The target was a DUF3846 domain-containing protein from Lachnospiraceae: MKQEKIQAYLLRVNKLSGVVYKGYLAEVDNILEAEQRYVNYDEPHGLIAVVSITDKIDVICNDEGKLKNFPMNRFFVDDDGGVWDLLVGNAMCVRHNKDGEFTSILPEDIPVIEKHLVPIYPQGLIDYDESEERL

The starting nanobody, numbered sequentially along its chain, was: QVQLVETGGGLVQPGGSLRLSCTASGFDKDLDLVTWYRQAPGKQRELVAVIILPEDITNYTDSVRGRFTISRDNTKNMVYLQMNSLKPEDTAVYYCNVWVENSWGQGTQVTVSS

Backbone model:
């Protein structure tokens, strides 16, 4: 069964330079392919982790990113402002429905994501030119 | 009041070592995240190393991996950055940051020059 296109909130970090970008919405045509191409940096058969940050919002990232020395991206922050883990490498934020299927991020989700996934830099981040990217 | 002091900077030859200390006092809560940043003249502040407490989850930027080590003492209020095999490109003011209070120190200058 083909998966429908969804809106994902992308948290990109450049694998070579370590540049951390502002989050942005992008259309994902096939989430299984995006997992390998985007989250795993085109490594075939890469392992995926799904980390829930709220009861509705999941973060898709590489399961072995710390072992592979992927660059630091965001701190995971709980509702009380406590840091509990480190996100490395690219990540893709999505919603899930009651059947466990991934669905689109809504505009109101973005502030919630930004509260729970705080950039490693206290200064401003760089915009990514998403105009040439389709996932 | 909350105080955060970086010490241990100085002038060192390439290949040398320094140990920086970040001493935190006056915090009401246990530390949960300590980071080291550095800033060279005319450049943006760069993250160097992190430690997430109490689990001691550590990570480093690629340019220092294998040369720098972040650690803490048993008090949780003191964090170190051991810097080995120093290079001229490590020259910068080094700052520690404590997340729970979003507090910064004054910084300590590290200069690597022959």
């Amino acid at each position: 069964m083909k998966q429908e296109k969804i809106q994902a909130y992308l948290l990109r970090v450049n694998k070579l330079s370590g540049v951390v970008y502002k989050g942005y919405l992008a259309e994902v045509d096939n989430i299984l392919e995006a997992e390998q191409r985007y989250v795993n940096y085109d490594e075939p058969h890469g392992l995926i982790a799904v980390v829930s940050i709220t009861d509705k919002i999941d973060v898709i990232c590489n399961d072995e990113g710390k072992l592979k020395n992927f660059p630091m991206n965001r701190f995971f922050v709980d509702d009380d402002g406590g840091v509990w883990d480190l996100l490395v490498g690219n990540a893709m934020c999505v919603r899930h429905n009651k059947d466990g299927e991934f669905t689109s991020i809504l505009p109101e989700d973005i502030p919630v994501i930004e509260k729970h996934l705080v950039p490693i830099y206290p200064q401003g981040l760089i915009d990514y030119d998403e105009s040439e990217e389709r996932l | 009041q909350v105080q955060l002091v970086e010490t241990g900077g100085g002038l060192v030859q390439p290949g040398g070592s320094l140990r920086l200390s970040c001493t935190a006092s006056g915090f009401d809560k246990d530390l949960d995240l300590v980071t080291w940043y550095r800033q060279a003249p005319g450049k943006q502040r760069e993250l160097v190393a992190v430690i997430i407490l109490p689990e001691d989850i550590t990570n480093y930027t690629d340019s220092v991996r294998g040369r720098f080590t972040i650690s803490r003492d048993n008090t949780k209020n003191m964090v170190y950055l051991q810097m080995n095999s120093l290079k001229p490109e490590d020259t910068a003011v080094y700052y520690c940051n404590v997340w729970v209070e979003n507090s910064w120190g004054q910084g300590t200058q590290v200069t690597v020059s022959s």

Every structure and binding effect here was computed, and none was measured.

## Trial 1: positions 55 and 100

Mutating the binder's glutamate 55 to arginine and valine 100 to leucine was predicted to raise binding. Neither old side chain had a steady contact, whereas the arginine grazed target Trp84 and the longer leucine just reached target Gly81. Such light touches hardly explained the gain. This design became the template.

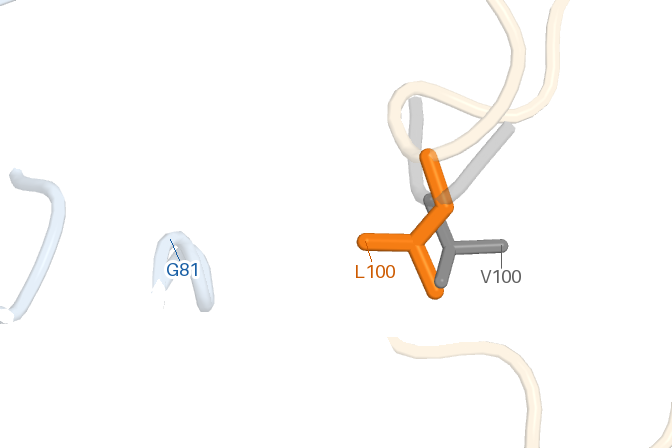
Valine 100 to leucine near target Gly81, with the old side chain gray, the new one orange and the target's residues blue. Here and below, any dashes link polar atoms that lie close in one sampled model; the text goes by what most predictions agree on, which may be fewer bonds.

## Trial 2: positions 52, 57, 59 and 99

As a result of changing isoleucine 52 to phenylalanine, isoleucine 57 to glycine, asparagine 59 to tyrosine and tryptophan 99 to glycine, predicted affinity decreased. The tyrosine added contacts with target Lys66 and Val88 and a hydrogen bond to the Phe70 backbone. But position 52 let go of target Val83 and Trp84, and the glycines gave up packing against target Asp85, Phe75 and Val118. Together, the losses probably outweighed the additions, and the template stayed.

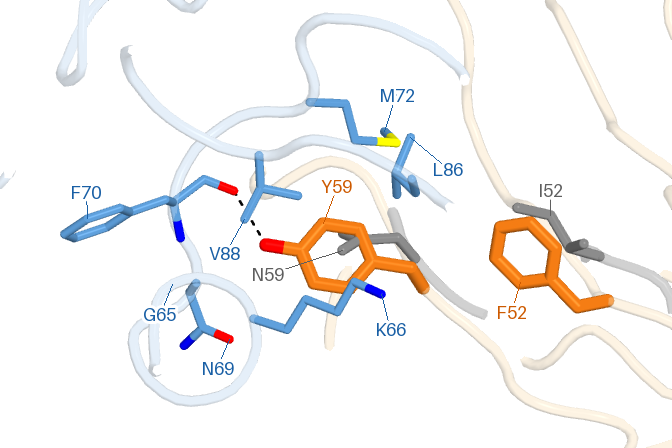
Asparagine 59 to tyrosine and isoleucine 52 to phenylalanine, with target Lys66, Phe70, Met72, Leu86 and Val88.

## Trial 3: positions 32, 33 and 57

Incorporating aspartate 32 to histidine, leucine 33 to valine and isoleucine 57 to glutamate sharply reduced computed affinity. The histidine settled against target Val83, and the valine kept leucine's partners, target Phe75 and Val83. The glutamate formed a salt bridge with target Lys66, but also put negative charge beside target Asp85, where isoleucine had packed. That repulsion may have been costly. None of these mutations was kept.

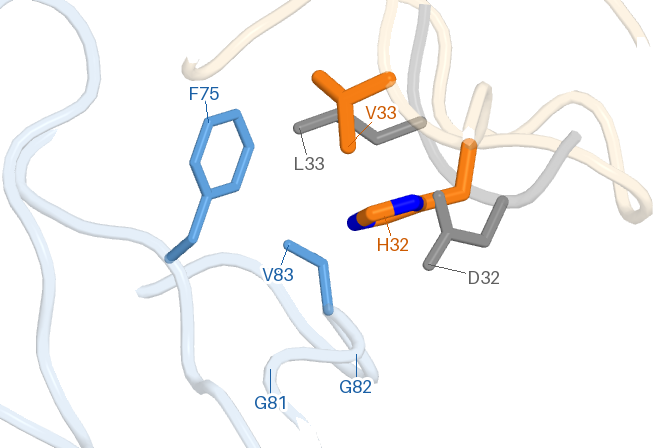
Leucine 33 to valine and aspartate 32 to histidine, with target Phe75, Gly81, Gly82 and Val83.

## Trial 4: positions 33, 52 and 55

The variant with leucine 33 to isoleucine, isoleucine 52 to methionine and arginine 55 to leucine showed a large predicted loss of affinity and was dropped. In the template, these positions had touched target Phe75 and the stretch from Val83 to Leu86. The variant could not be placed reliably on the target, so there were no new contacts to explain the loss.

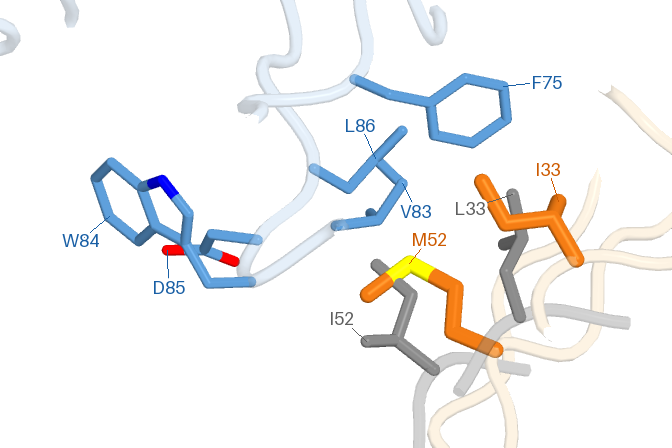
Isoleucine 52 to methionine and leucine 33 to isoleucine, with target Phe75 and Val83 through Leu86.

## Trial 5: positions 32 and 33

Following aspartate 32 to histidine and leucine 33 to valine, the modelled complex was less stable, and the template stood. The histidine hydrogen-bonded to the backbone of target Val83 and the valine retained leucine's partners, but binder Ile52 lost contact with target Asp85. This was trial 3 without the glutamate, and the milder drop suggested that binder Glu57 had done harm in that setting.

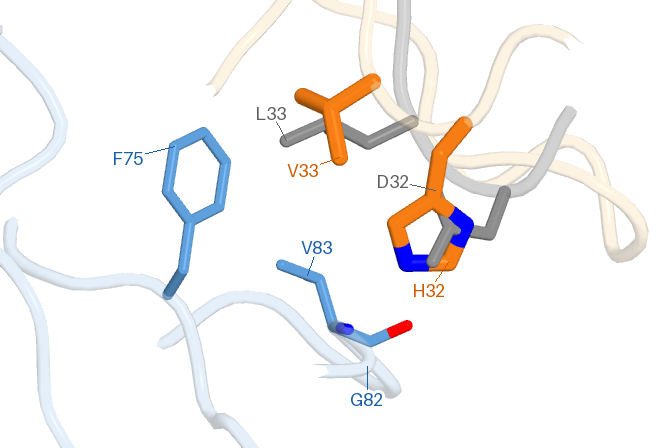
Leucine 33 to valine and aspartate 32 to histidine, beside target Phe75, Gly82 and Val83.

## Trial 6: positions 32, 99 and 101

Introducing aspartate 32 to histidine, tryptophan 99 to serine and glutamate 101 to aspartate was predicted to raise binding. The histidine only brushed target Val83, and position 101 still had no steady contact. The serine gave up tryptophan's packing against target Phe75 and Val118, but binder Leu100 took over both. Removing the bulky ring plausibly let the leucine settle onto this hydrophobic patch. All three mutations entered the template.

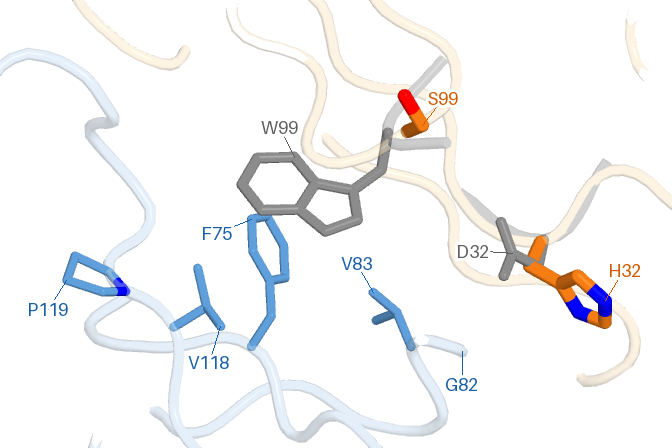
Tryptophan 99 to serine and aspartate 32 to histidine, with target Phe75, Val83 and Val118.

## Trial 7: positions 32 and 100

As a result of changing histidine 32 to phenylalanine and leucine 100 to methionine, predicted affinity decreased, so neither was kept. The phenylalanine lay more fully against target Gly82 and Val83, and the methionine met the same target residues as leucine: Phe75, Val83 and Val118. The contacts did not explain the decline, although a flexible methionine generally costs more to hold still.

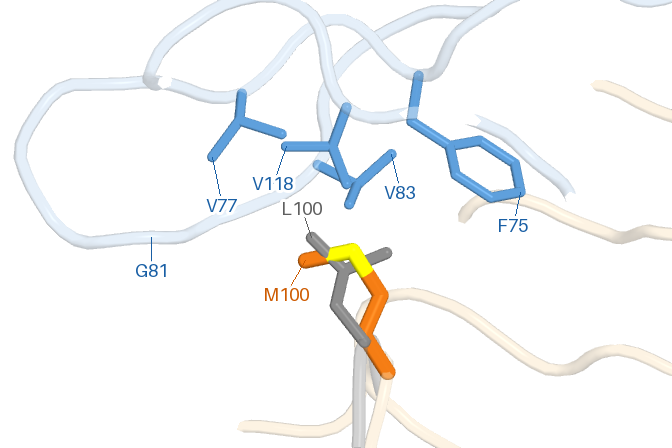
Leucine 100 to methionine, among target Phe75, Val77, Val83 and Val118.

## Trial 8: positions 34, 54, 57 and 99

Incorporating valine 34 to leucine, proline 54 to lysine, isoleucine 57 to glutamate and serine 99 to asparagine boosted computed affinity. Positions 34 and 99 had no steady contacts before or after. Unlike the proline, the lysine engaged the target, forming a salt bridge with its Asp78 and lying against its Trp84. The glutamate again paired with target Lys66 near Asp85, and binder His32 gained a hydrogen bond to the backbone of target Val83. The added positive charge may have offset the glutamate's drawback, though no variant isolated it. All four were carried forward.

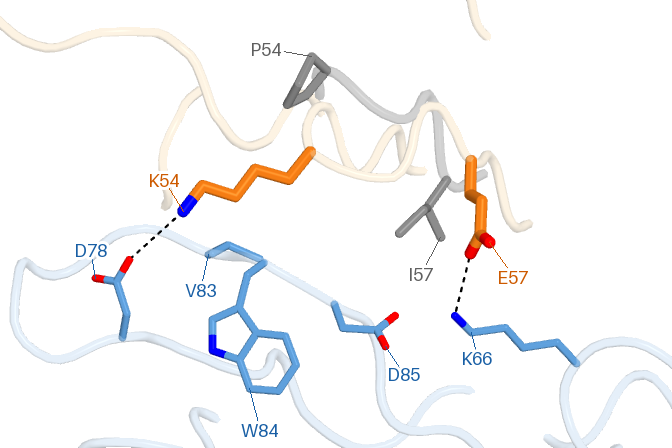
Isoleucine 57 to glutamate and proline 54 to lysine, with target Lys66, Asp78, Trp84 and Asp85.

## Trial 9: positions 52, 55 and 57

The variant with isoleucine 52 to tyrosine, arginine 55 to histidine and glutamate 57 to methionine gave a large predicted loss of affinity. By now, the template's Arg55 formed a salt bridge with target Asp85, alongside the one from its Glu57 to target Lys66. Both vanished. The tyrosine hydrogen-bonded to target Asp85 but left target Phe75, probably poor compensation for two charge pairs. The template was unchanged.

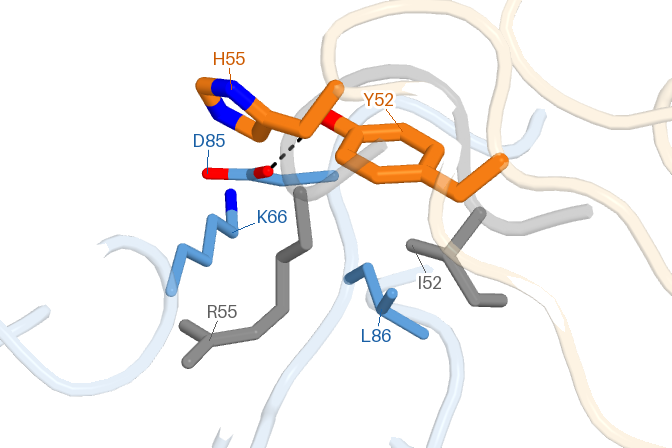
Isoleucine 52 to tyrosine and arginine 55 to histidine near target Lys66, Asp85 and Leu86, with the old binder laid onto the new pose.

## Trial 10: positions 33, 52, 54 and 100

Following leucine 33 to phenylalanine, isoleucine 52 to phenylalanine, lysine 54 to leucine and leucine 100 to alanine, the modelled complex was far less stable. Both rings found packing, but the binder shifted. Position 54 lost target Asp78 and Trp84, and the small alanine merely grazed target Val83, abandoning Phe75 and Val118. Losing a salt bridge and a hydrophobic anchor together was a likely cause, and the variant was set aside.

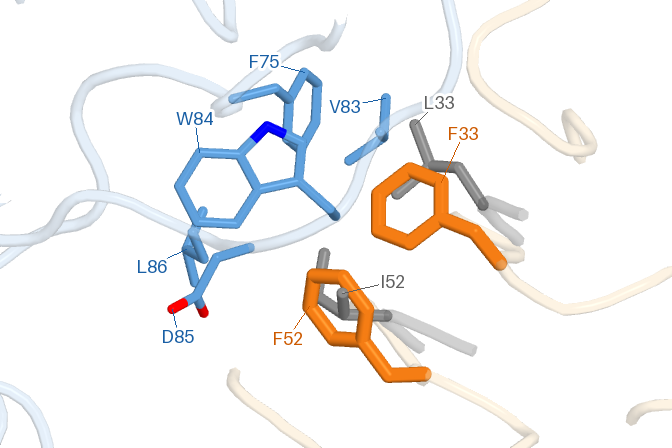
Isoleucine 52 and leucine 33 each to phenylalanine, with target Phe75 and Val83 through Leu86.

## Trial 11: positions 33, 50, 52 and 100

Changing leucine 33, valine 50 and isoleucine 52 each to phenylalanine, and leucine 100 to tryptophan, was predicted to lower binding greatly. All four old side chains had gathered around target Phe75. Four aromatic replacements may have overcrowded it, but no trustworthy arrangement of the complex emerged to check this. The template remained.

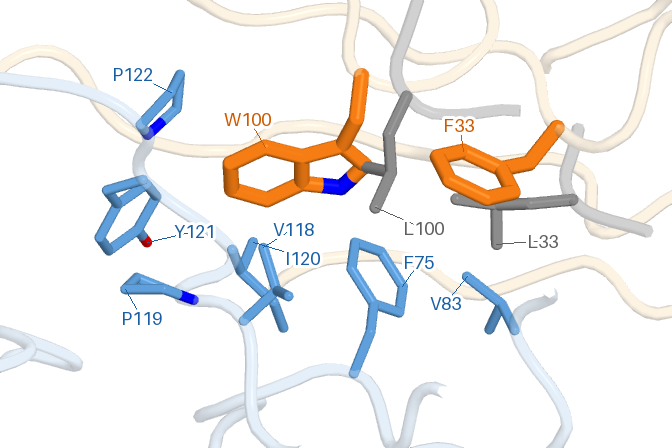
Leucine 100 to tryptophan and leucine 33 to phenylalanine, with target Phe75, Val83 and Val118 through Pro122.

## Trial 12: positions 32, 33 and 53

After histidine 32 to tyrosine, leucine 33 to valine and leucine 53 to valine, predicted affinity roughly held. The tyrosine kept histidine's packing against target Gly82 and Val83, without its backbone hydrogen bond. Binder Val33 still met target Phe75 and Val83, and position 53 never made a steady contact. Largely preserved packing fitted the even result, and the template was not replaced.

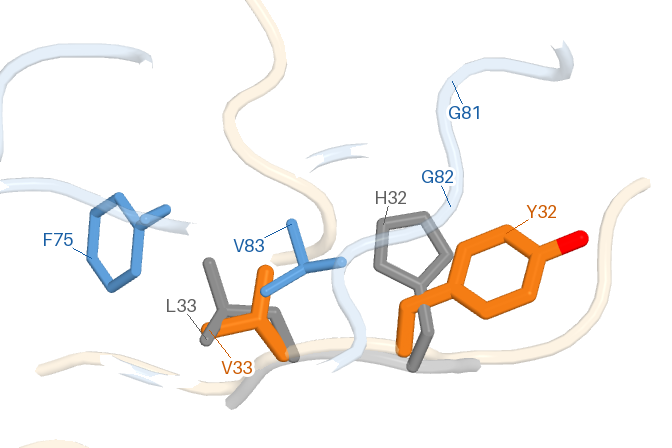
Histidine 32 to tyrosine and leucine 33 to valine, with target Phe75, Gly82 and Val83.

## Trial 13: positions 33 and 50

Incorporating leucine 33 to phenylalanine and valine 50 to leucine reduced computed affinity. The ring retained target Phe75 and Val83, while position 50 switched from target Phe75 to Leu86. Despite new contacts elsewhere, binder Ile52, Lys54 and Leu100 lost target Phe75, Trp84 and Val118, respectively. The extra bulk seemed to unsettle the surrounding packing, and neither mutation was kept.

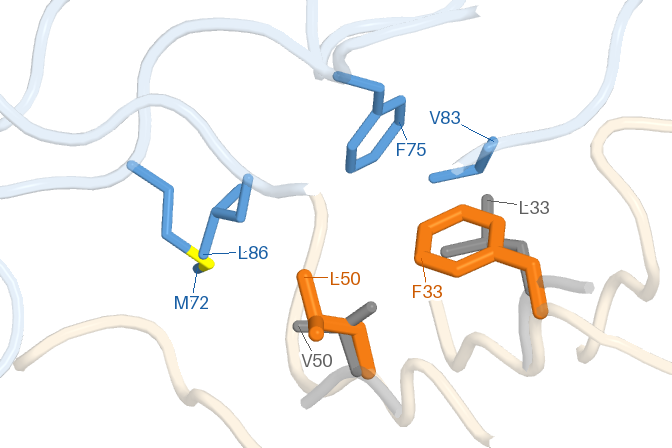
Leucine 33 to phenylalanine and valine 50 to leucine, with target Met72, Phe75, Val83 and Leu86.

## Trial 14: positions 35, 50, 55 and 59

The variant with threonine 35 to serine, valine 50 to isoleucine, arginine 55 to lysine and asparagine 59 to threonine showed a steep predicted loss of affinity and was dropped. Locally, little changed: the serine lost a faint touch on target Phe75, the isoleucine added target Leu86, and the other two kept their partners. Farther away, binder Tyr37 lost its hydrogen bond to the backbone of target Ile120, and both it and binder Trp104 left target Pro122. These conservative mutations may together have loosened the framework's hold.

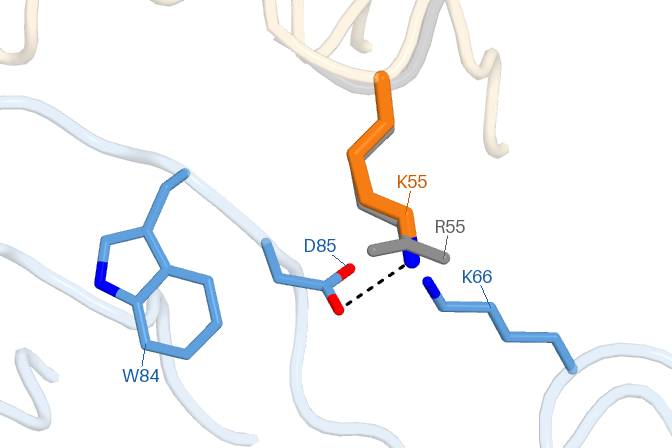
Arginine 55 to lysine, with target Lys66, Trp84 and Asp85.

## Trial 15: positions 33, 52 and 59

Following leucine 33 to serine, isoleucine 52 to leucine and asparagine 59 to serine, the modelled complex was much less stable. Position 52 kept its partners, but binder Ser33 lost target Phe75, and binder Ser59 only skimmed target Met72 and Leu86, where asparagine had packed. Binder Leu100 also lost target Val118. The small, polar serines probably covered this hydrophobic surface too poorly, and the template stayed.

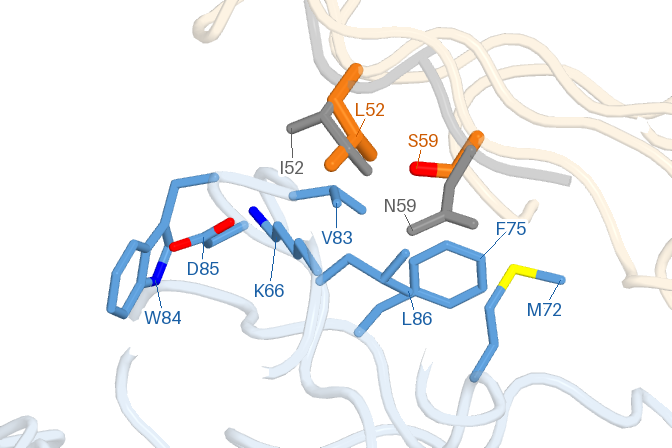
Isoleucine 52 to leucine and asparagine 59 to serine, with target Met72, Phe75, Asp85 and Leu86.

## The resulting design

The best design came from trial 8 and was predicted to bind far better than the starting nanobody: QVQLVETGGGLVQPGGSLRLSCTASGFDKDLHLLTWYRQAPGKQRELVAVIILKRDETNYTDSVRGRFTISRDNTKNMVYLQMNSLKPEDTAVYYCNVNLDNSWGQGTQVTVSS

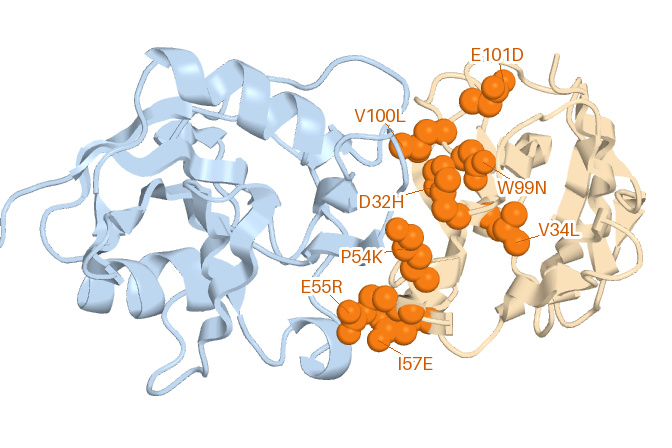
The whole final complex, with the target pale blue, the binder pale orange and side chains that differ from the start as orange spheres.

So what did this target want? The predictions favored moderately sized aliphatic side chains around its Phe75, supplied by binder Leu33, Val50, Ile52 and Leu100, with no need for tryptophan at 99. Beside them, binder His32 met target Val83, and binder Asn59 covered target Met72 and Leu86.

They also favored complementary charges as a set: binder Lys54, Arg55 and Glu57 facing target Asp78, Asp85 and Lys66, respectively. In the framework, binder Tyr37, Leu47 and Trp104 held the target's loop from Ile120 to Pro122.

They disfavored combinations that crowded the hydrophobic patch with rings, shrank the side chains covering it to serine or alanine, removed salt bridges or loosened the framework contacts. Because mutations came in groups, these preferences applied more securely to combinations than to any single residue.